User: What surface does this minibinder cover on its target, a sulfotransferase family protein from Nitrosomonas?

Target: MQSWLKEAYGKIIPFGIRQDIKGYTRWKQYKLLRQRVSSDGYSLKPYDDLHCIFIHIPKTAGISVCQALFGCLGGGHLTARTYQVIFGAECYKNYFKFAFVRNPWDRLVSAYVFLKKGGLDEQDKIWAREHLDKFDNFQSFVMHGLTSSDIYCGLHFIPQCEYVVNKDNEIDVDFIGRFETLESDFEILAKRLGVSANLSKINHSQKGDYRSYYNDASAEVVAKLYSRDIELFDYSFDH

Starting binder: MMMQLIIMLIILMDMVYGLDDPYDKEYLKTEKGRKHYERAVELLDRVVEYFKRGPTKEEMEQLEKEFEEVVGM

Predicted structure:
């Protein structure tokens, strides 16, 4: 397998095009997910049951949301554009679409820490070895290891906006909850969907934790790299 | 012919390298998923070779048939 092709894929092929190709090549597998019943794996059947589409952005506590609402893992990290292909124009138009977002500086630290601890699987460990291990710390990684193309080469680093925008780069979901107010936003969401559910215990004793990873220079690099997320979701370094 | 190879290259690159979603990872653990991936890798290597030397008309026709099979499952 030629490693230059892998690098070219992530850095050259636009993310939206990759998502359109995914819908084209994986249509049959996605159709099966709409009919699949699962209590511990991926299933889109609850989306049809509840007339909704949850877009699970990485590192935004989406597994807890899926388990509470659906009793399964949902559709993984599929995008709004891919869900439109899966559900078709009529269902997609009529279904209630929602996602959760997170402060971009906080989310980046969460992704870094997660991968430094070995991630979930072998692919995460390989990614960390190839992209993280050559840097001594988070600040060195941010200052020397991230470019605008590099954030599109790792699942956990893709800007959040890419998951929830249409072809015109406009937000295409009905509800955006926030990781920082997860419990209250989840209550609004559950009431909207008519679901009696409670989130699993989620401890957010990490106030201020992400801020200690940054200095002014590294905070500014992340602000530039994720400027669209910051603008669209009204974030600042502290909020 | 060149345009067809470019389109096949882009799609096959996604099928080989665009497997970062948790559902794709689950599919690869199945026998069907592994065979599907292996066929995509084989075709990707062939497309790269054809960019280097140019395929015959017969090679291009065979590639197109196999590509449609892989994309269609």
């Amino acid at each position: 397998m030629q490693s230059w092709l892998k690098e070219a894929y992530g850095k050259i092929i636009p993310f939206g095009i990759r998502q359109d190709i995914k819908g084209y090549t994986r249509w049959k597998q996605y159709k099966l997910l709409r009919q699949r019943v699962s209590s511990d794996g991926y299933s889109l059947k609850p989306y049809d049951d509840l007339h909704c589409i949850f877009i699970h952005i990485p590192k935004t506590a989406g597994i807890s949301v899926c388990q509470a609402l659906f009793g399964c893992l949902g559709g993984g990290h599929l995008t709004a554009r891919t869900y439109q292909v899966i559900f078709g124009a009529e269902c997609y138009k009529n279904y209630f679409k929602f996602a959760f977002v997170r402060n971009p500086w906080d989310r980046l630290v969460s992704a870094y820490v997660f991968l430094k601890k070995g991630g979930l699987d072998e692919q995460d460990k390989i990614w960390a070895r190839e992209h993280l291990d050559k840097f001594d710390n988070f600040q060195s990684f941010v200052m020397h290891g991230l470019t605008s193309s590099d954030i599109y080469c790792g699942l956990h680093f893709i800007p959040q906006c890419e998951y929830v925008v249409n072809k015109d780069n406009e937000i295409d979901v009905d509800f955006i909850g926030r990781f920082e107010t997860l419990e209250s936003d989840f209550e609004i969401l559950a009431k909207r969907l008519g679901v009696s559910a409670n989130l699993s215990k989620i401890n957010h004793s990490q106030k201020g934790d992400y801020r200690s990873y940054y200095n002014d220079a590294s905070a500014e690099v992340v602000a530039k790299l994720y400027s669209r997320d910051i603008e669209l979701f009204d974030y600042s370094f502290d909020h | 012919m060149m345009m067809q190879l470019i389109i096949m290259l882009i799609i096959l690159m996604d099928m080989v390298y665009g497997l970062d979603d948790p559902y794709d990872k689950e599919y690869l653990k199945t026998e069907k998923g592994r065979k599907h991936y292996e066929r995509a890798v084989e075709l990707l290597d062939r497309v790269v070779e054809y960019f280097k030397r140019g395929p015959t008309k017969e090679e291009m026709e065979q590639l197109e048939k196999e590509f449609e099979e892989v994309v269609g499952m």

Advisor: It covers the helices near the target's N-terminus, where hydrophobic side chains mix with lysines and arginines, and reaches nearby loops and an acidic patch. Every structure and every shift in binding described here comes from computation, not measurement.

User: What happens in the first round, with M13Y and G18E?

Advisor: Binder Met13, in helix 1, rests against target Leu5, Ala8 and Tyr9, while the backbone of loop residue Gly18 hydrogen-bonds to target Arg26. The pair gives a predicted loss, so the start remains the working design. Tyr13 touches target Lys6 instead of Ala8, and Glu18 reaches target Tyr9, but neighbouring helix 1 residues lose contacts. The added bulk may unsettle that helix.

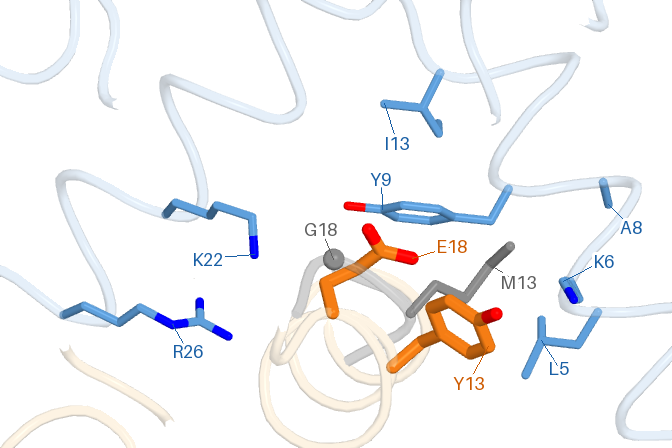
M13Y and G18E near target Leu5, Tyr9 and Arg26, with old side chains gray, new ones orange and target residues blue. In every panel, a dashed line is a polar contact in that particular model; the text goes by what most predictions agree on, which may be fewer bonds.

User: What about M13A with D14E?

Advisor: Next to Met13, binder Asp14 touches target Ile21, hydrogen-bonds to Tyr9 and forms a salt bridge with Arg26. Predicted binding is about level, and neither change is kept. Ala13 retains only target Tyr9, while Glu14 gives up those polar bonds and leans on target Lys22. Their effects could be small or could cancel.

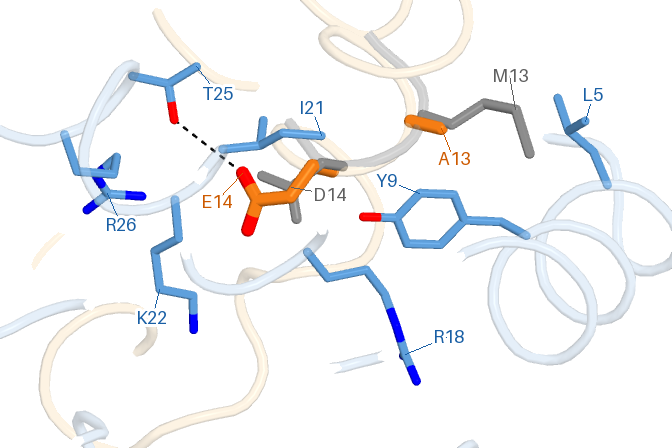
D14E and M13A beside target Tyr9, Ile21, Lys22 and Arg26.

User: And E26Q with V48K?

Advisor: Binder Glu26, in helix 2, pairs with target Arg36 and touches Tyr42; Val48, in helix 3, grazes target Gln2 and Leu5. This version scores below the working design. Gln26 keeps the tyrosine contact but loses the salt bridge, a plausible cost, though Lys48, which only brushes target Leu5, may contribute.

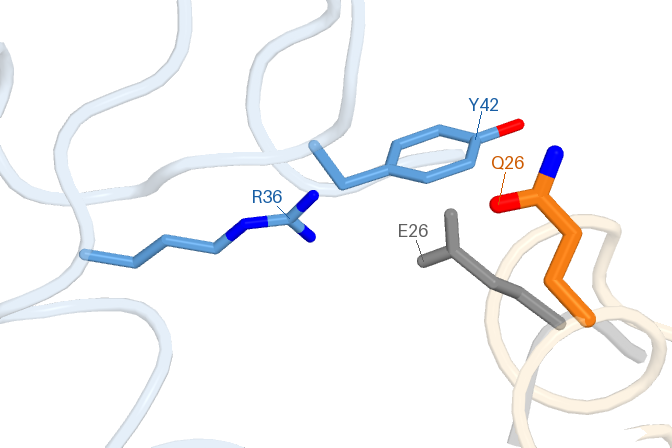
E26Q with target Arg36 and Tyr42.

User: How do P22M and V41G fare?

Advisor: Binder Pro22 begins helix 2 against target Tyr42 and His77, and Val41, in helix 3, just reaches target Met1. The modelled interface deteriorates. Met22 keeps only the tyrosine, and Gly41 has no lasting contact. Removing proline and introducing glycine could both make the binder floppier.

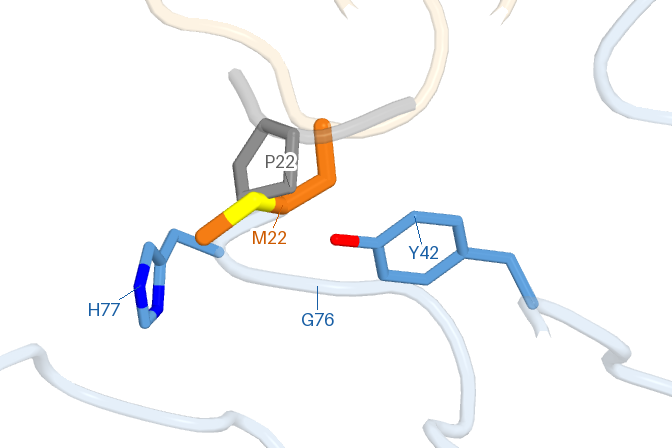
P22M near target Tyr42, Gly76 and His77.

User: What do Y17F and K25R do?

Advisor: Binder Tyr17, in helix 1, lies against target Met1, Leu5, Lys6 and Tyr9 and hydrogen-bonds to the Gln2 backbone. Binder Lys25, in helix 2, touches target Gln123 and pairs with Asp121 and Asp124. Expected affinity is essentially unchanged, so the start stays. Phe17 loses the hydrogen bond but keeps the ring contacts, and Arg25 preserves the salt bridges, which suggests both changes are conservative.

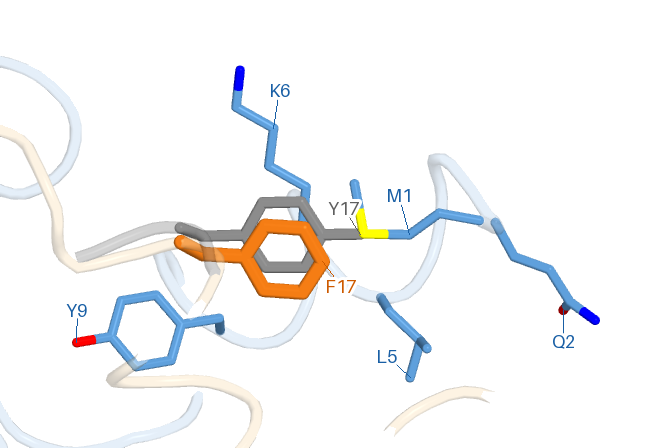
Y17F among target Met1, Gln2, Leu5, Lys6 and Tyr9.

User: What about Y23K and H36R?

Advisor: Binder Tyr23, in helix 2, contacts target Gln29, Tyr30, Leu33 and Tyr42; His36, in helix 3, skims target Gln29. The result is a predicted gain and becomes the working design. Lys23 keeps target Leu33 and Tyr42, extends to Leu78 and hydrogen-bonds to the Gly75 backbone. Binder Arg36 bonds to the backbone of target Thr25. Long, flexible donors may suit these backbone oxygens, but the credit cannot be divided.

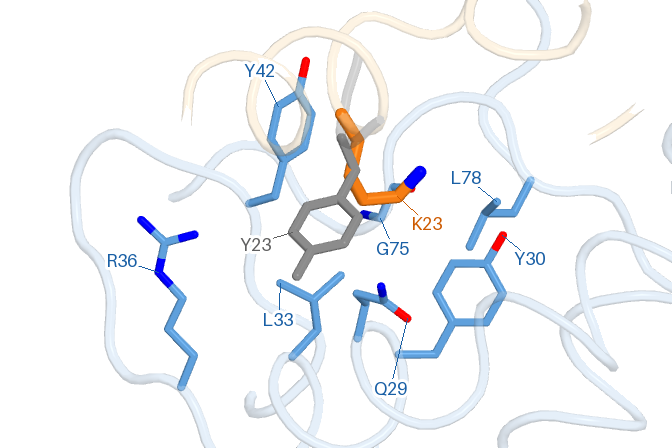
Y23K with target Leu33, Tyr42, Gly75 and Leu78.

User: And Y27F with V41G?

Advisor: Binder Tyr27, in helix 2, now hydrogen-bonds to target Gln29, and Val41 rests on target Met1. The pair is expected to reduce affinity and is dropped. Phe27 still touches the glutamine without bonding, while Gly41 loses its contact. Both rounds containing V41G lose, hinting that glycine weakens helix 3, though neither isolates it.

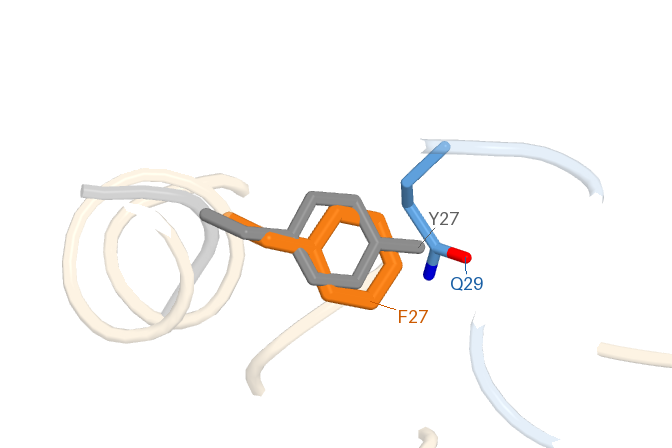
Y27F beside target Gln29.

User: What happens with D14E and K25R?

Advisor: Binder Asp14 currently contacts target Tyr9 and Ile21 and pairs with Lys22 and Arg26; binder Lys25 meets target Asp121 and Gln123. The modelled interface improves, and both changes carry forward. Glu14 keeps its salt bridges and adds hydrogen bonds to target Thr25 and, through its own backbone, Arg26. Binder Arg25 still pairs with target Asp121. Glutamate's reach may help, but each change appeared earlier in a neutral round, so any benefit seems to depend on context.

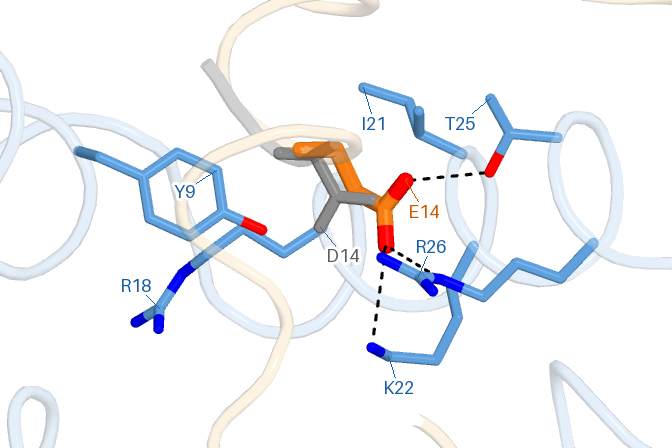
D14E among target Tyr9, Lys22, Thr25 and Arg26.

User: How about I10V and P22K?

Advisor: Binder Ile10, in helix 1, touches target Ile13, and Pro22 now sits against target Leu120. This variant is predicted to bind worse. Val10 keeps its contact, but Lys22 only grazes target Tyr42 and Asp121, and binder Glu14 loses a salt bridge. As with P22M, the start of helix 2 may miss proline's rigidity.

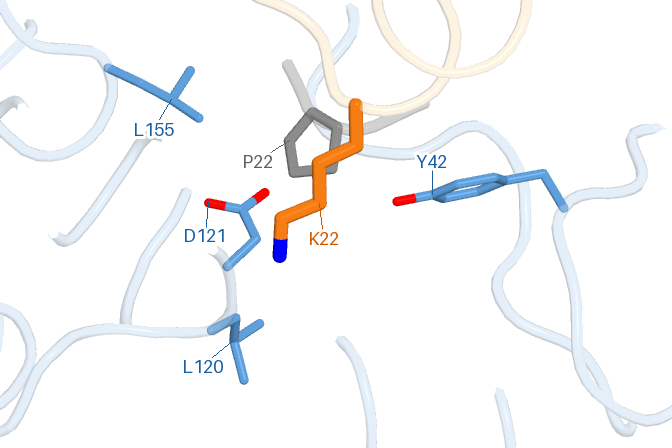
P22K near target Tyr42, Leu120 and Asp121.

User: What do L19W and Y27E do?

Advisor: Binder Leu19, in the loop, hardly reaches target Arg26, while Tyr27 lies against target Gln29. The pair scores above the working design and replaces it. Trp19 settles against target Arg26, Glu27 keeps the glutamine contact, and binder Asp24 regains its salt bridge to that arginine. An indole suits arginine's flat cationic group, and extra negative charge may suit this basic surface; either could explain the gain.

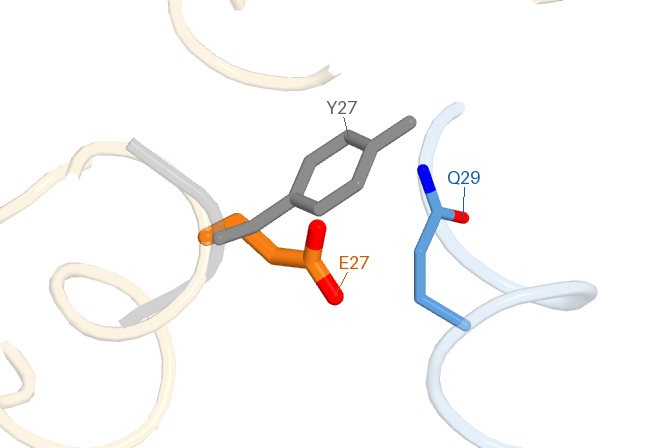
Y27E beside target Gln29.

User: And Y17F with W19G?

Advisor: Binder Tyr17 still holds the target's N-terminal stretch, and Trp19 covers target Arg26. A predicted loss follows. Phe17 lets go of target Met1 and Gln2, and Gly19 scarcely meets the arginine. Since Y17F was tolerated in an earlier pairing, removing the indole is the likelier cause.

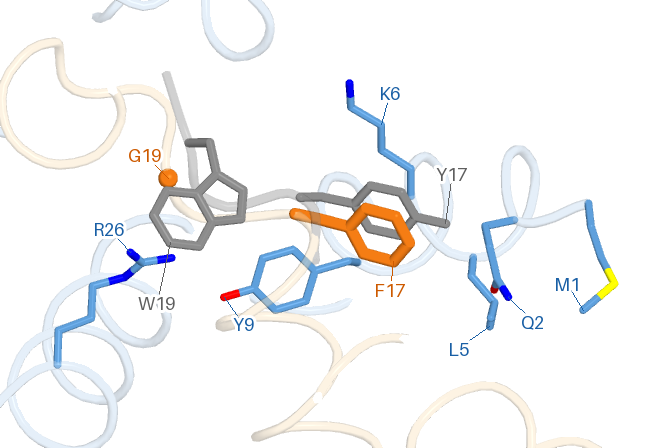
Y17F and W19G with target Met1, Gln2, Tyr9 and Arg26.

User: What about I10L with Y17F?

Advisor: Binder Ile10 touches target Ile13, and Tyr17 has the same N-terminal contacts. The prediction hardly moves, and the working design stands. Leu10 retains target Ile13, while Phe17 keeps target Leu5, Lys6 and Tyr9. The hydroxyl again looks dispensable, which points further toward W19G in the previous round.

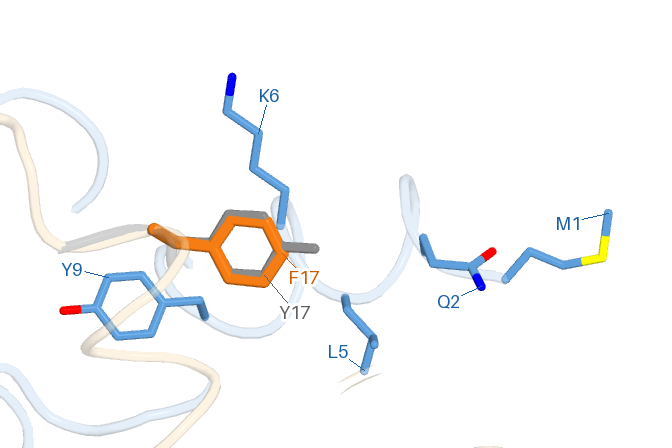
Y17F near target Met1, Leu5, Lys6 and Tyr9.

User: How do K23W and Y37I fare?

Advisor: Binder Lys23 runs along target Leu33, Tyr42, Gly75, Gly76 and Leu78; binder Tyr37, in helix 3, makes no lasting target contact. The predicted loss is large. Trp23 touches target Tyr30, Leu33 and Tyr42 but abandons the glycine-rich loop, perhaps because it is too broad. Ile37 also stays off the target, yet could disturb the binder's fold.

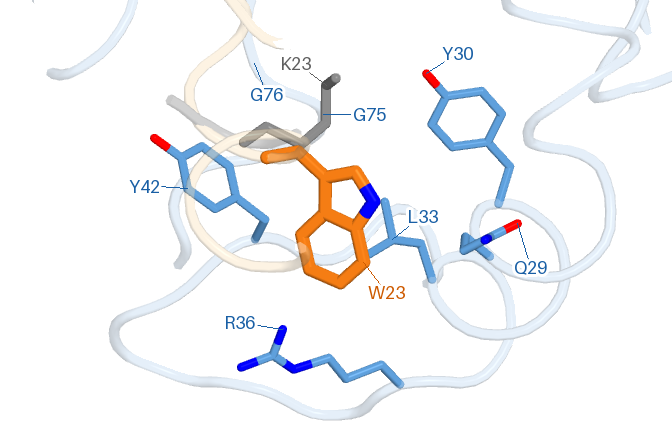
K23W among target Tyr30, Leu33, Tyr42 and Gly75.

User: And V16L with V71F?

Advisor: Binder Val16, in helix 1, brushes target Met1, and Val71, in helix 4, rests on target Tyr24. The modelled interface deteriorates sharply. Leu16 meets the methionine more fully, Phe71 moves to target Thr25, and binder Ile10 and Ile11 switch partners. The larger side chains may push helix 1 out of position.

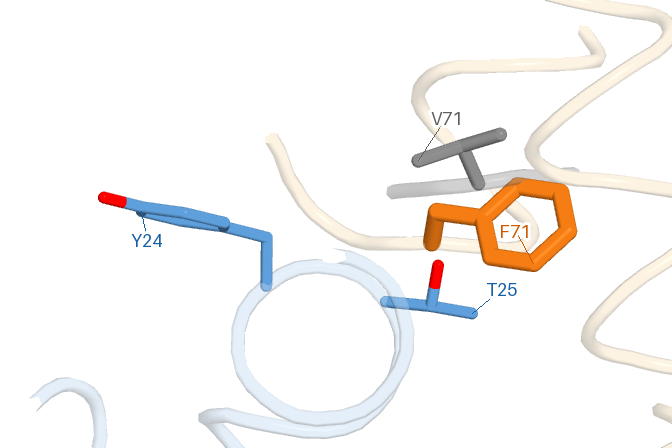
V71F beside target Tyr24 and Thr25.

User: What happens with W19N and K23F?

Advisor: Binder Trp19 lies on target Arg26, and Lys23 reaches from target Leu33 to the glycine-rich loop. Together the changes are expected to reduce affinity, so neither is kept. Asn19 hydrogen-bonds to the arginine instead of covering it, and Phe23 gains target Tyr30 but loses Gly76. Losing the indole, the flexible amine or both may be responsible.

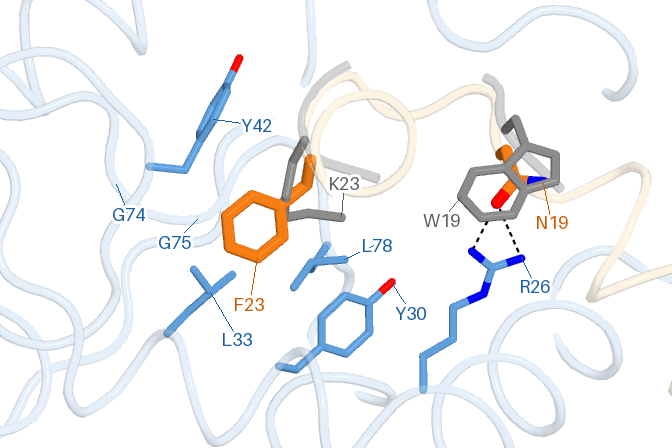
K23F and W19N with target Arg26, Tyr30, Tyr42 and Gly75.

User: Which design is best overall?

Advisor: The one carrying Y23K, H36R, D14E, K25R, L19W and Y27E. It is predicted to bind far better than the start, with a confidently modelled interface.

Final binder: MMMQLIIMLIILMEMVYGWDDPKDREELKTEKGRKRYERAVELLDRVVEYFKRGPTKEEMEQLEKEFEEVVGM

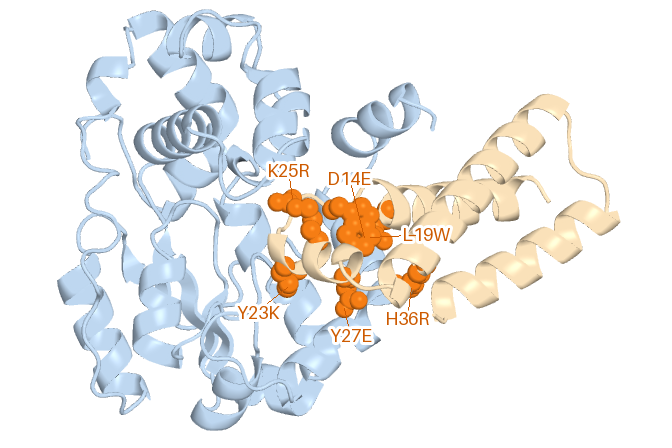
The whole final complex, with the target pale blue, the binder pale orange and changed side chains as orange spheres.

User: What does this target want from a binder?

Advisor: The predictions favor a hydrophobic helix 1 face, with binder Ile10, Ile11, Met13 and an aromatic ring at 17, against the target's N-terminal helices. They favor acids at binder positions 14 and 24 for target Lys22 and Arg26, tryptophan at 19 over that arginine, and a positive side chain at 25 for target Asp121 and Asp124. Slender lysine at binder position 23 appears to suit the glycine-rich loop, with arginine at 36 reaching the target backbone and glutamate at 27 meeting target Gln29.

They disfavor replacing binder Pro22, Trp19 or Glu26, putting rings at 23 or glycine at 41, and adding bulk at 13 and 18 or at 16 and 71. Because every change comes paired with another, these single-position preferences remain inferences.